# Side-chain swaps in a nanobody against a YgiT-type zinc finger protein

The target is the YgiT-type zinc finger protein from Gemmatimonadota.

Target sequence: MADEREDRLVQSLVTYSVEYGGQIVFVENVPARVDPETGERFYSPETVEQIQSIVWSGRQPDRMAQTPVFQFAA

Starting nanobody, numbered sequentially along the chain: QVQLQESGGGLVQPGGSLRLSCAASGLIPFIQVVGWFRQAPGKEREFVAASDLRSGITNYADSVKGRFTISTDNAKNTVYLQMNSLNSGDTAVYYCAAGIDGAGGFRSERAYVYWGQGTQVTVSS

Predicted complex (target, then binder):
Amino acid sequence: MADEREDRLVQSLVTYSVEYGGQIVFVENVPARVDPETGERFYSPETVEQIQSIVWSGRQPDRMAQTPVFQFAA
Amino acid sequence: QVQLQESGGGLVQPGGSLRLSCAASGLIPFIQVVGWFRQAPGKEREFVAASDLRSGITNYADSVKGRFTISTDNAKNTVYLQMNSLNSGDTAVYYCAAGIDGAGGFRSERAYVYWGQGTQVTVSS
Repeated sequence: MADEREDRLVQSLVTYSVEYGGQIVFVENVPARVDPETGERFYSPETVEQIQSIVWSGRQPDRMAQTPVFQFAA
Repeated sequence: QVQLQESGGGLVQPGGSLRLSCAASGLIPFIQVVGWFRQAPGKEREFVAASDLRSGITNYADSVKGRFTISTDNAKNTVYLQMNSLNSGDTAVYYCAAGIDGAGGFRSERAYVYWGQGTQVTVSS
């Protein structure tokens, strides 16, 4: 099955995020093909396995990030 | 490492309704988008519906808009497709799919890394 959008996809390094263990985890510099018109991201099966292995490894993160948190106040 | 299992397919008359279910197990925290695709005999598999699990935003193929509804039950890790006003053009094998990143991509098969085995829906008198 051919996908005509393949011709316009751009190889890029992206930051992947996932909620895991009660916090947001980032994996930087993940290779992806990106549709520049829609922002859609596509990962190879090998990349998906690597992302999941990294997040589940239990290893010390390379750094910790801080992010602001707001309450939706009435 | 995510397993998807569809159920609820079958034979239905034109104008009827059917509800498909898709149960997920495994690496649930990584699933950020879920969708339904279908493939009629001799045709390419096509997008039906999707839900972005973080935002709740849904999207539908034009051919099913207003007739089909995607929904989820997070407590049961289950995705549903309610299909109303069925016609012969809806006859197909329906596939549940899941992806790990809801950012921007949900209509393309390429956005989905986990797939069920499919369930047959047949609309005939």

All structures and effects on binding described here come from a prediction model, not from laboratory measurement.

## 1. R54V and F106Y

Modeling suggests that, upon R54V and F106Y, the binder loses affinity. In the parent sequence, Arg54 in CDR2 only grazes target Ser17, as Phe106 in CDR3 does target Glu40. The variant has no reliable placement, and these marginal contacts do not explain the loss. Neither swap is kept.

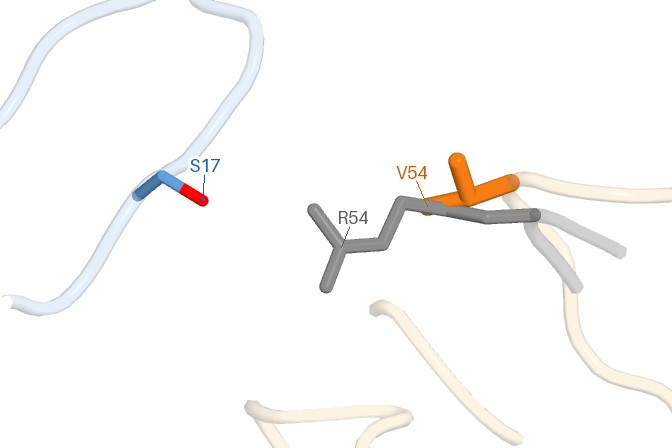
R54V beside target Ser17, with the old side chain in gray, the new one in orange and target residues in blue. Throughout, dashed lines are the polar contacts of just the one model drawn; only those that persist from model to model count as bonds in the text.

## 2. F30N and G105L

According to the prediction, F30N with G105L makes the binder far worse at holding the target. Phe30 in CDR1 rests against target Val18, Gln52, Val55 and Trp56, while Gly105 in CDR3 skims target Glu40. A small polar asparagine probably suits that largely hydrophobic patch poorly, but the variant cannot be placed with confidence, and the leucine may share the blame. Both are discarded.

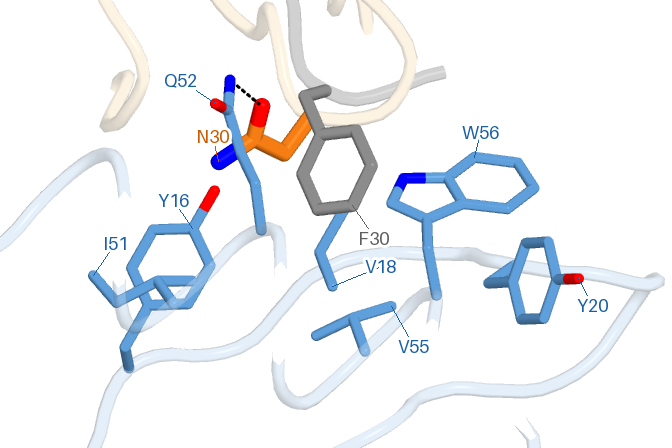
F30N among target residues including Val18, Gln52, Val55 and Trp56.

## 3. R110E

For R110E in CDR3, predicted binding is essentially unchanged from the parent sequence. Binder Arg110 forms a salt bridge with target Glu6 and lies against target Phe42. Glutamate keeps the Phe42 contact and pairs with target Arg5 and Arg33, but sits near the like charge of Glu6. These effects may roughly cancel, and arginine stays.

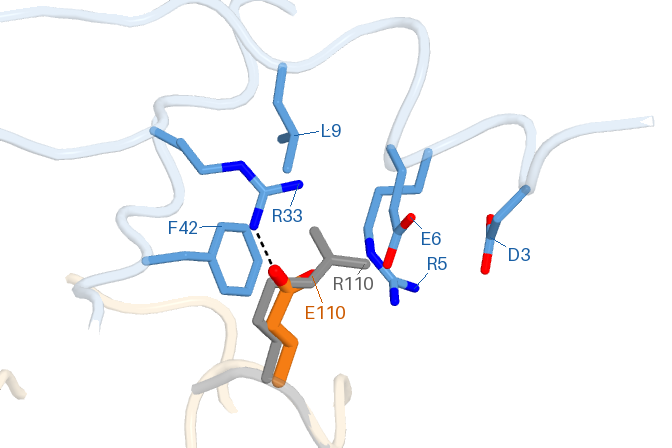
R110E with nearby target residues, including Arg5, Glu6, Arg33 and Phe42.

## 4. V113Y

The CDR3 variant V113Y is predicted to bind more tightly than the parent sequence. Both side chains contact target Val48. Elsewhere, binder Pro29 now meets target Tyr20, and binder Ala103 gains a backbone-to-backbone hydrogen bond with target Arg41. The larger ring may therefore help by settling the binding loops against the target. V113Y is carried forward.

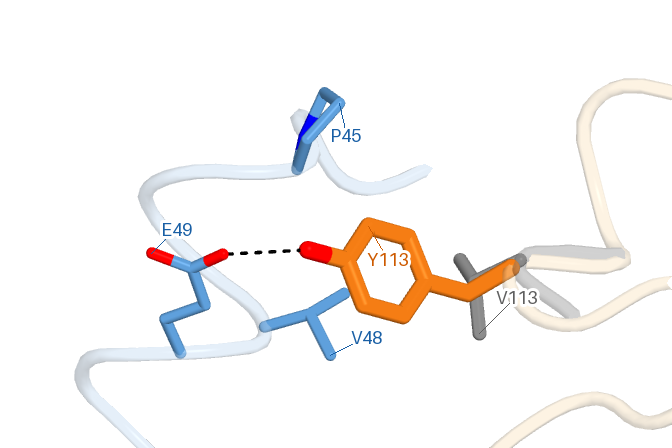
V113Y beside target Pro45, Val48 and Glu49.

## 5. G105I

In the model, G105I appears to compromise binding. Binder Gly105 lightly brushes target Glu40, Arg41 and Phe42, whereas isoleucine leans on target Thr38. The hydrogen bond from binder Ala103 disappears, as do contacts of binder Phe30 with target Tyr20 and binder Ala111 with target Phe42. A branched side chain plausibly disturbs a loop shape that glycine allows. The swap is dropped.

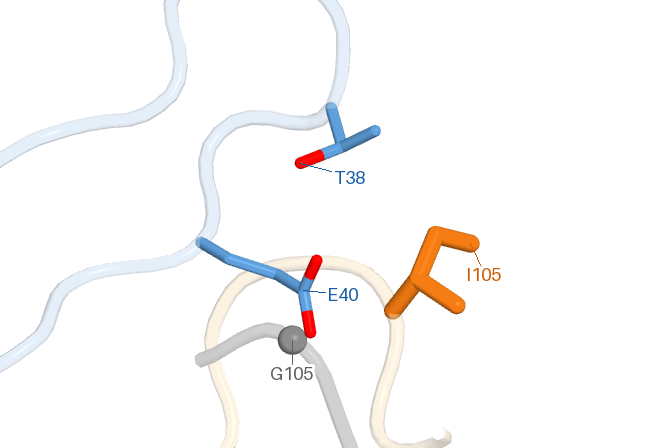
G105I near target Thr38 and Glu40, with the old binder overlaid on the new pose.

## 6. I100L

For I100L in CDR3, the computed verdict is a large loss. Like isoleucine, leucine contacts target Tyr16 and Val48 and hydrogen-bonds to Tyr16 through its backbone. Only the bond between binder Ala103 and target Arg41 goes missing, which hardly accounts for so large an effect. Isoleucine remains.

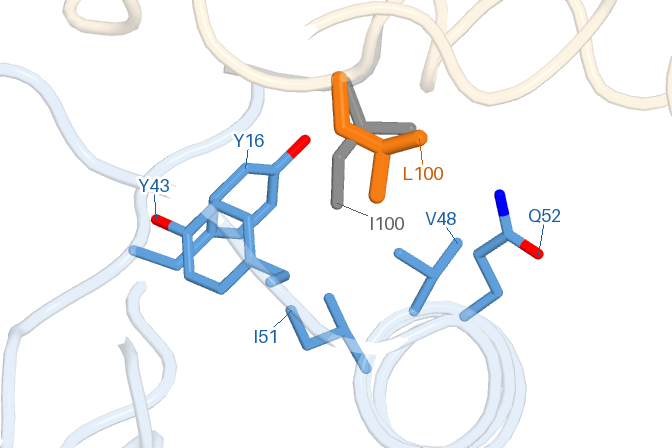
I100L among target Tyr16, Tyr43, Val48, Ile51 and Gln52.

## 7. V33A and Y113V

Modeling suggests that V33A with Y113V lowers affinity. Position 33 in CDR1 has no stable target contact with either side chain. Binder Val113 still meets target Val48, but binder Ala103 loses its bond to target Arg41, and binder Ser108 leaves target Phe42. Undoing the swap from step 4 is the likely cause, although V33A may contribute. The parent sequence stands.

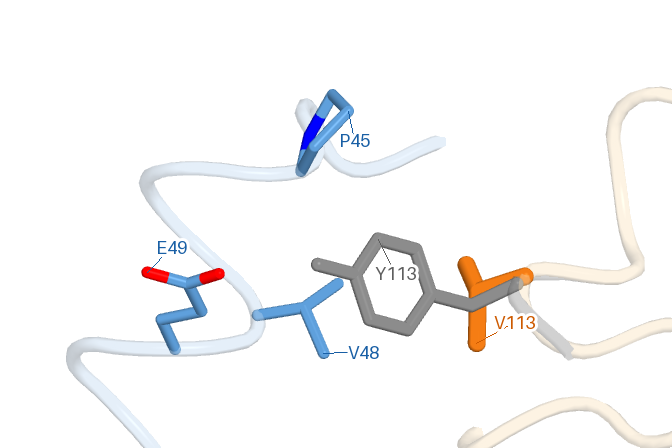
Y113V with target Pro45, Val48 and Glu49.

## 8. D101W and G104T

According to the prediction, the CDR3 swaps D101W and G104T leave the binder much less able to hold the target. Binder Asp101 forms a salt bridge with target Arg41, hydrogen-bonds to target Tyr43, and lies against that residue and target Tyr16. Binder Gly104 only skirts target Glu40 and Arg41.

Tryptophan cannot supply the charge, and threonine may restrict the loop. No dependable pose emerges to distinguish these explanations, and both swaps are rejected.

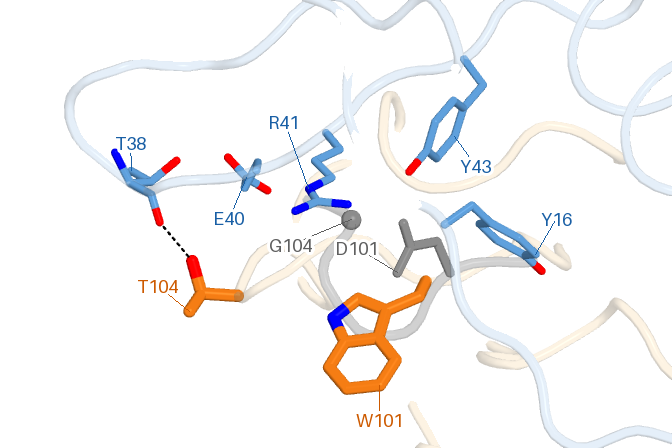
D101W and G104T near target Tyr16, Thr38, Glu40, Arg41 and Tyr43.

## 9. A111I

A111I in CDR3 is a predicted regression from the parent sequence. Either side chain contacts target Phe42. The backbones of binder Phe106 and Arg107 gain hydrogen bonds to target Glu40, while binder Ala103 loses its bond to target Arg41. The added bulk seems to shift the loop into a less favorable arrangement despite the new bonds. Alanine is retained.

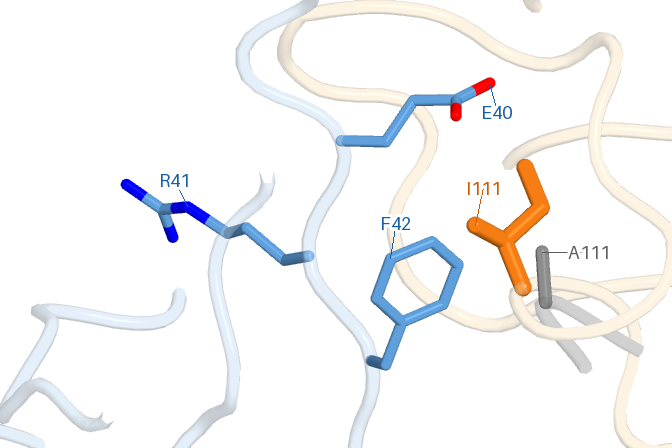
A111I beside target Glu40, Arg41 and Phe42.

## 10. R54Y

The R54Y variant is expected to bind on a par with the parent sequence. In the current parent sequence, Arg54 hydrogen-bonds to the backbone and side chain of target Ser17. Tyrosine instead lies against target Glu19 and bonds to its backbone. One attachment to this strand apparently substitutes for another, and the swap is not adopted.

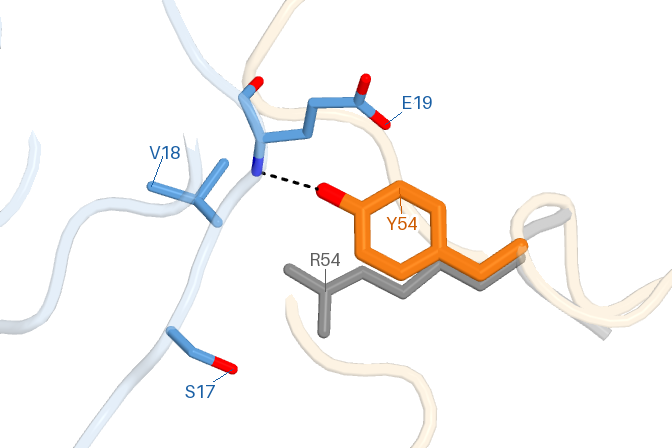
R54Y along target Ser17, Val18 and Glu19.

## 11. R54K and Y113V

In the model, R54K with Y113V appears to weaken binding. Binder Lys54 keeps the positive charge but gives up the bonds to target Ser17, scarcely reaching target Glu19 and Ile24. Binder Val113 makes only glancing contact with target Val48. Losing the tyrosine could suffice to explain the result, so the effect of lysine is unresolved. Neither swap is kept.

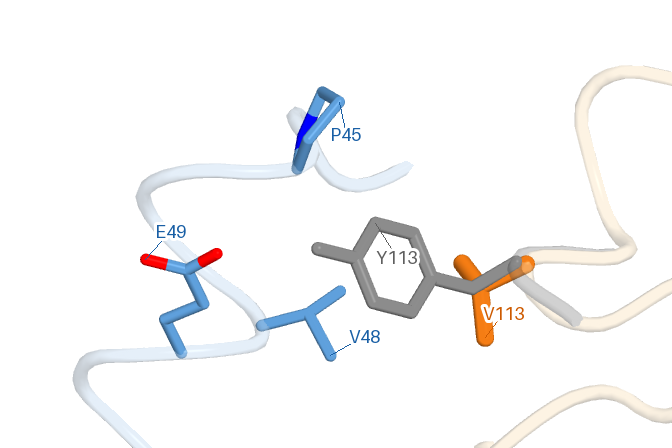
Y113V next to target Pro45, Val48 and Glu49.

## 12. P29M and G105I

For P29M with G105I, the computed verdict is a loss. Met29 in CDR1 keeps proline's contact with target Tyr20 and adds target Trp56, while binder Ile105 merely brushes target Glu40. The same contacts of binder Phe30, Ala103 and Ala111 vanish as in step 5, which points to the isoleucine. Both swaps are set aside.

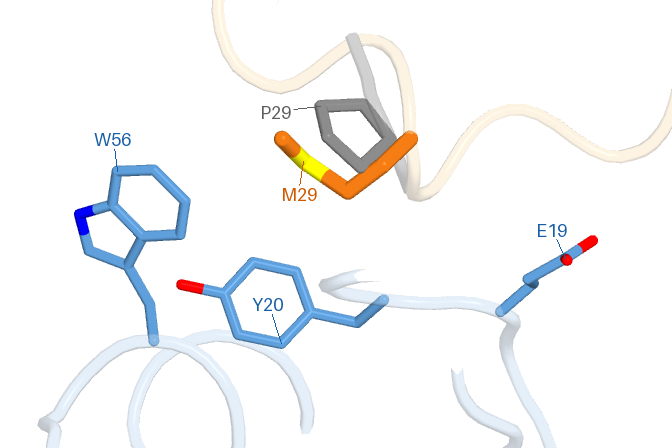
P29M near target Glu19, Tyr20 and Trp56.

## 13. F30W and D101G

Modeling suggests that, upon F30W and D101G, affinity falls sharply. Binder Phe30 sits among target Val18, Tyr20, Gln52 and Val55, where tryptophan may be too large. Glycine at binder position 101 removes the carboxylate that engages target Arg41 and Tyr43. The variant has no trustworthy pose, and either swap could be responsible. The parent sequence is unchanged.

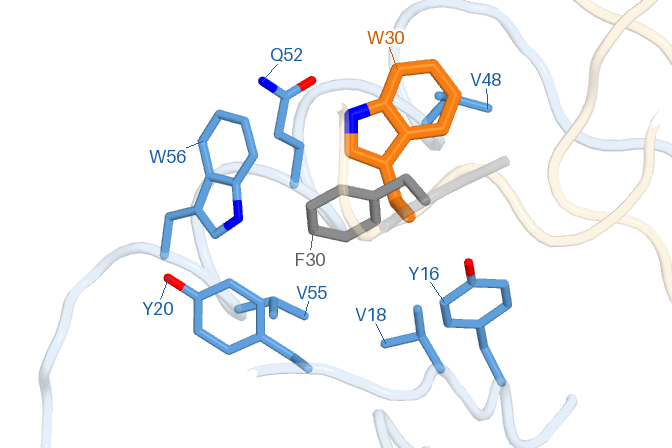
F30W among target residues including Val18, Tyr20, Gln52, Val55 and Trp56.

## 14. L27M and Y114N

According to the prediction, L27M with Y114N makes the binder better at holding the target. Leu27 in CDR1 contacts target Trp56, and methionine reaches both Trp56 and Gln52 on the same helix. In CDR3, Tyr114 hydrogen-bonds to target Gln52, whereas asparagine has no lasting target contact.

Binder Pro29, Ile100 and Ala103 gain packing against target Trp56, Ile51 and Arg41, respectively, although binder Phe30 leaves target Tyr20. A flexible methionine and a smaller residue at 114 may let the loops seat more closely, but their contributions cannot be separated. Both swaps join the parent sequence.

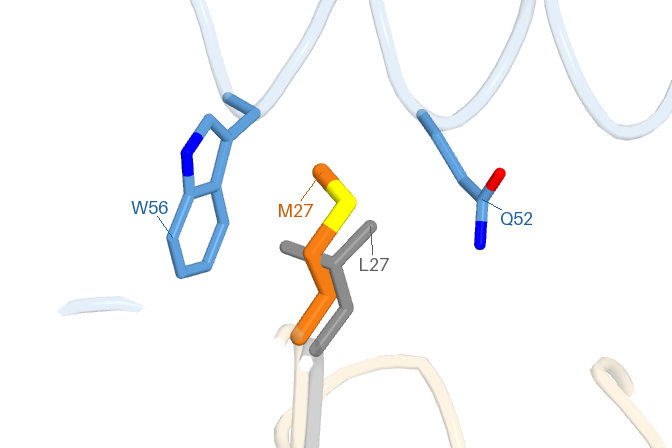
L27M beside target Gln52 and Trp56.

## 15. M27F

M27F is predicted to be a large regression from the parent sequence. Phenylalanine still contacts target Gln52 and Trp56, but binder Pro29 and Phe30 both lose Trp56, and binder Ala103 no longer packs against target Arg41. The rigid ring probably adapts to the helix less well than methionine, disturbing other contacts. Methionine stays.

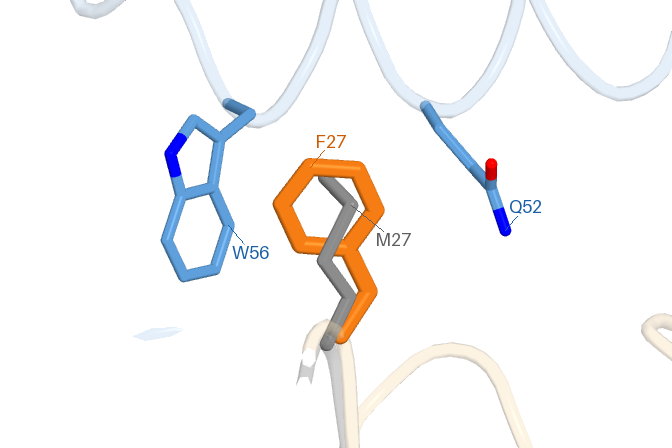
M27F beside target Gln52 and Trp56.

## 16. I100L

On the updated parent sequence, I100L is expected to loosen binding. Leucine preserves the backbone hydrogen bond to target Tyr16 and the contacts with target Tyr16, Tyr43 and Val48, but misses target Ile51. Binder Phe30 gains a contact with target Tyr16. Together with step 6, this suggests that the site favors isoleucine's branching, since the two residues are alike in size and hydrophobicity. The swap is dropped.

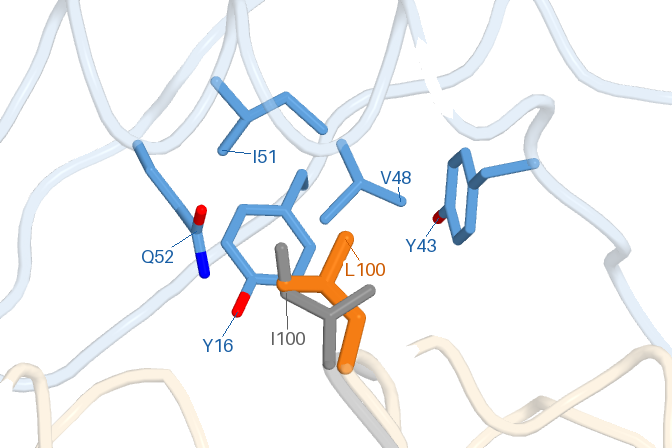
I100L with target Tyr16, Tyr43, Val48, Ile51 and Gln52.

## 17. M27F and G105T

In the model, M27F with G105T appears to compromise binding severely. Binder Phe27 retains target Gln52 and Trp56, while binder Thr105 grazes only target Glu40. Binder Ile100 loses target Ile51, and binder Ala103 loses both its bond and its packing with target Arg41. Binder Arg110 also approaches the like charge of target Arg33.

New contacts from binder Phe30 to target Tyr16 and from the binder's Phe106 backbone to target Glu40 evidently do not compensate. M27F alone gives a large predicted loss, so the role of threonine is uncertain. Neither swap is kept.

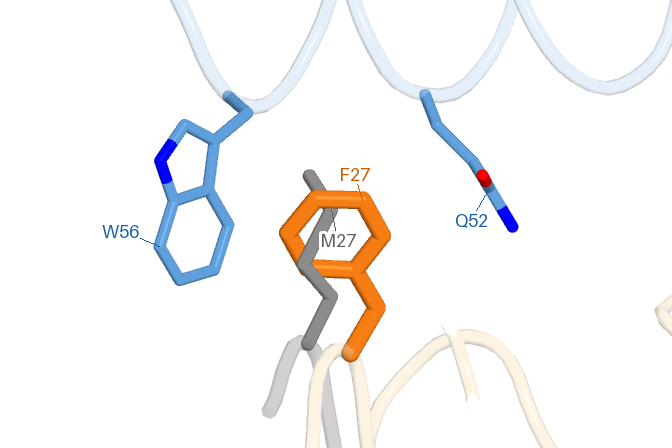
M27F with target Gln52 and Trp56.

## Resulting design and target preferences

The best design carries L27M, V113Y and Y114N. It is predicted to bind far better than the starting nanobody, with moderate confidence in the modeled interface.

Final sequence: QVQLQESGGGLVQPGGSLRLSCAASGMIPFIQVVGWFRQAPGKEREFVAASDLRSGITNYADSVKGRFTISTDNAKNTVYLQMNSLNSGDTAVYYCAAGIDGAGGFRSERAYYNWGQGTQVTVSS

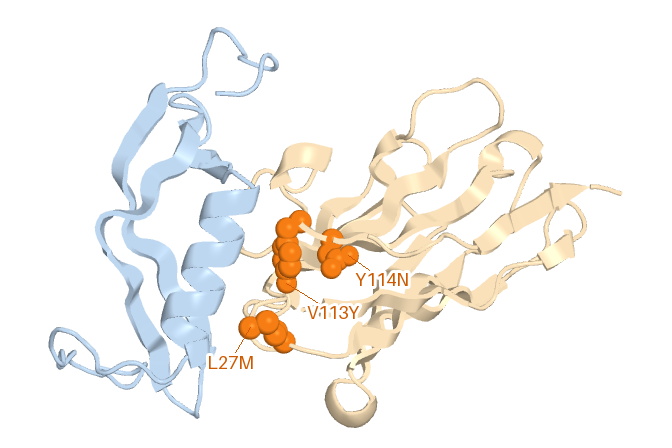
The whole final complex, with the target in pale blue, the binder in pale orange and side chains that differ from the start as orange spheres.

The predictions favor a hydrophobic CDR1 against the target helix bearing Gln52, Val55 and Trp56. Binder Met27, Pro29 and Phe30 share this surface, and a flexible chain at 27 is strongly preferred to phenylalanine. In CDR3, they favor isoleucine over leucine at 100, against target Tyr16, Tyr43, Val48 and Ile51, and tyrosine over valine at 113, against target Val48.

Binder Asp101 supplies a carboxylate for target Arg41 and Tyr43, and binder Gln32, never varied, hydrogen-bonds to target Tyr16 and Ser17. Binder Phe30 and Asp101 look worth preserving, although the evidence for them, as for Asn114, comes only from paired swaps.

Small residues are favored at binder positions 105 and 111, where added bulk accompanies loss of the backbone bond between binder Ala103 and target Arg41. Tyrosine at binder position 54 and glutamate at 110 are tolerated, perhaps because each finds alternative partners. Overall, the predictions disfavor enlarging a side chain when its new contacts come at the expense of how the surrounding loops sit on the target.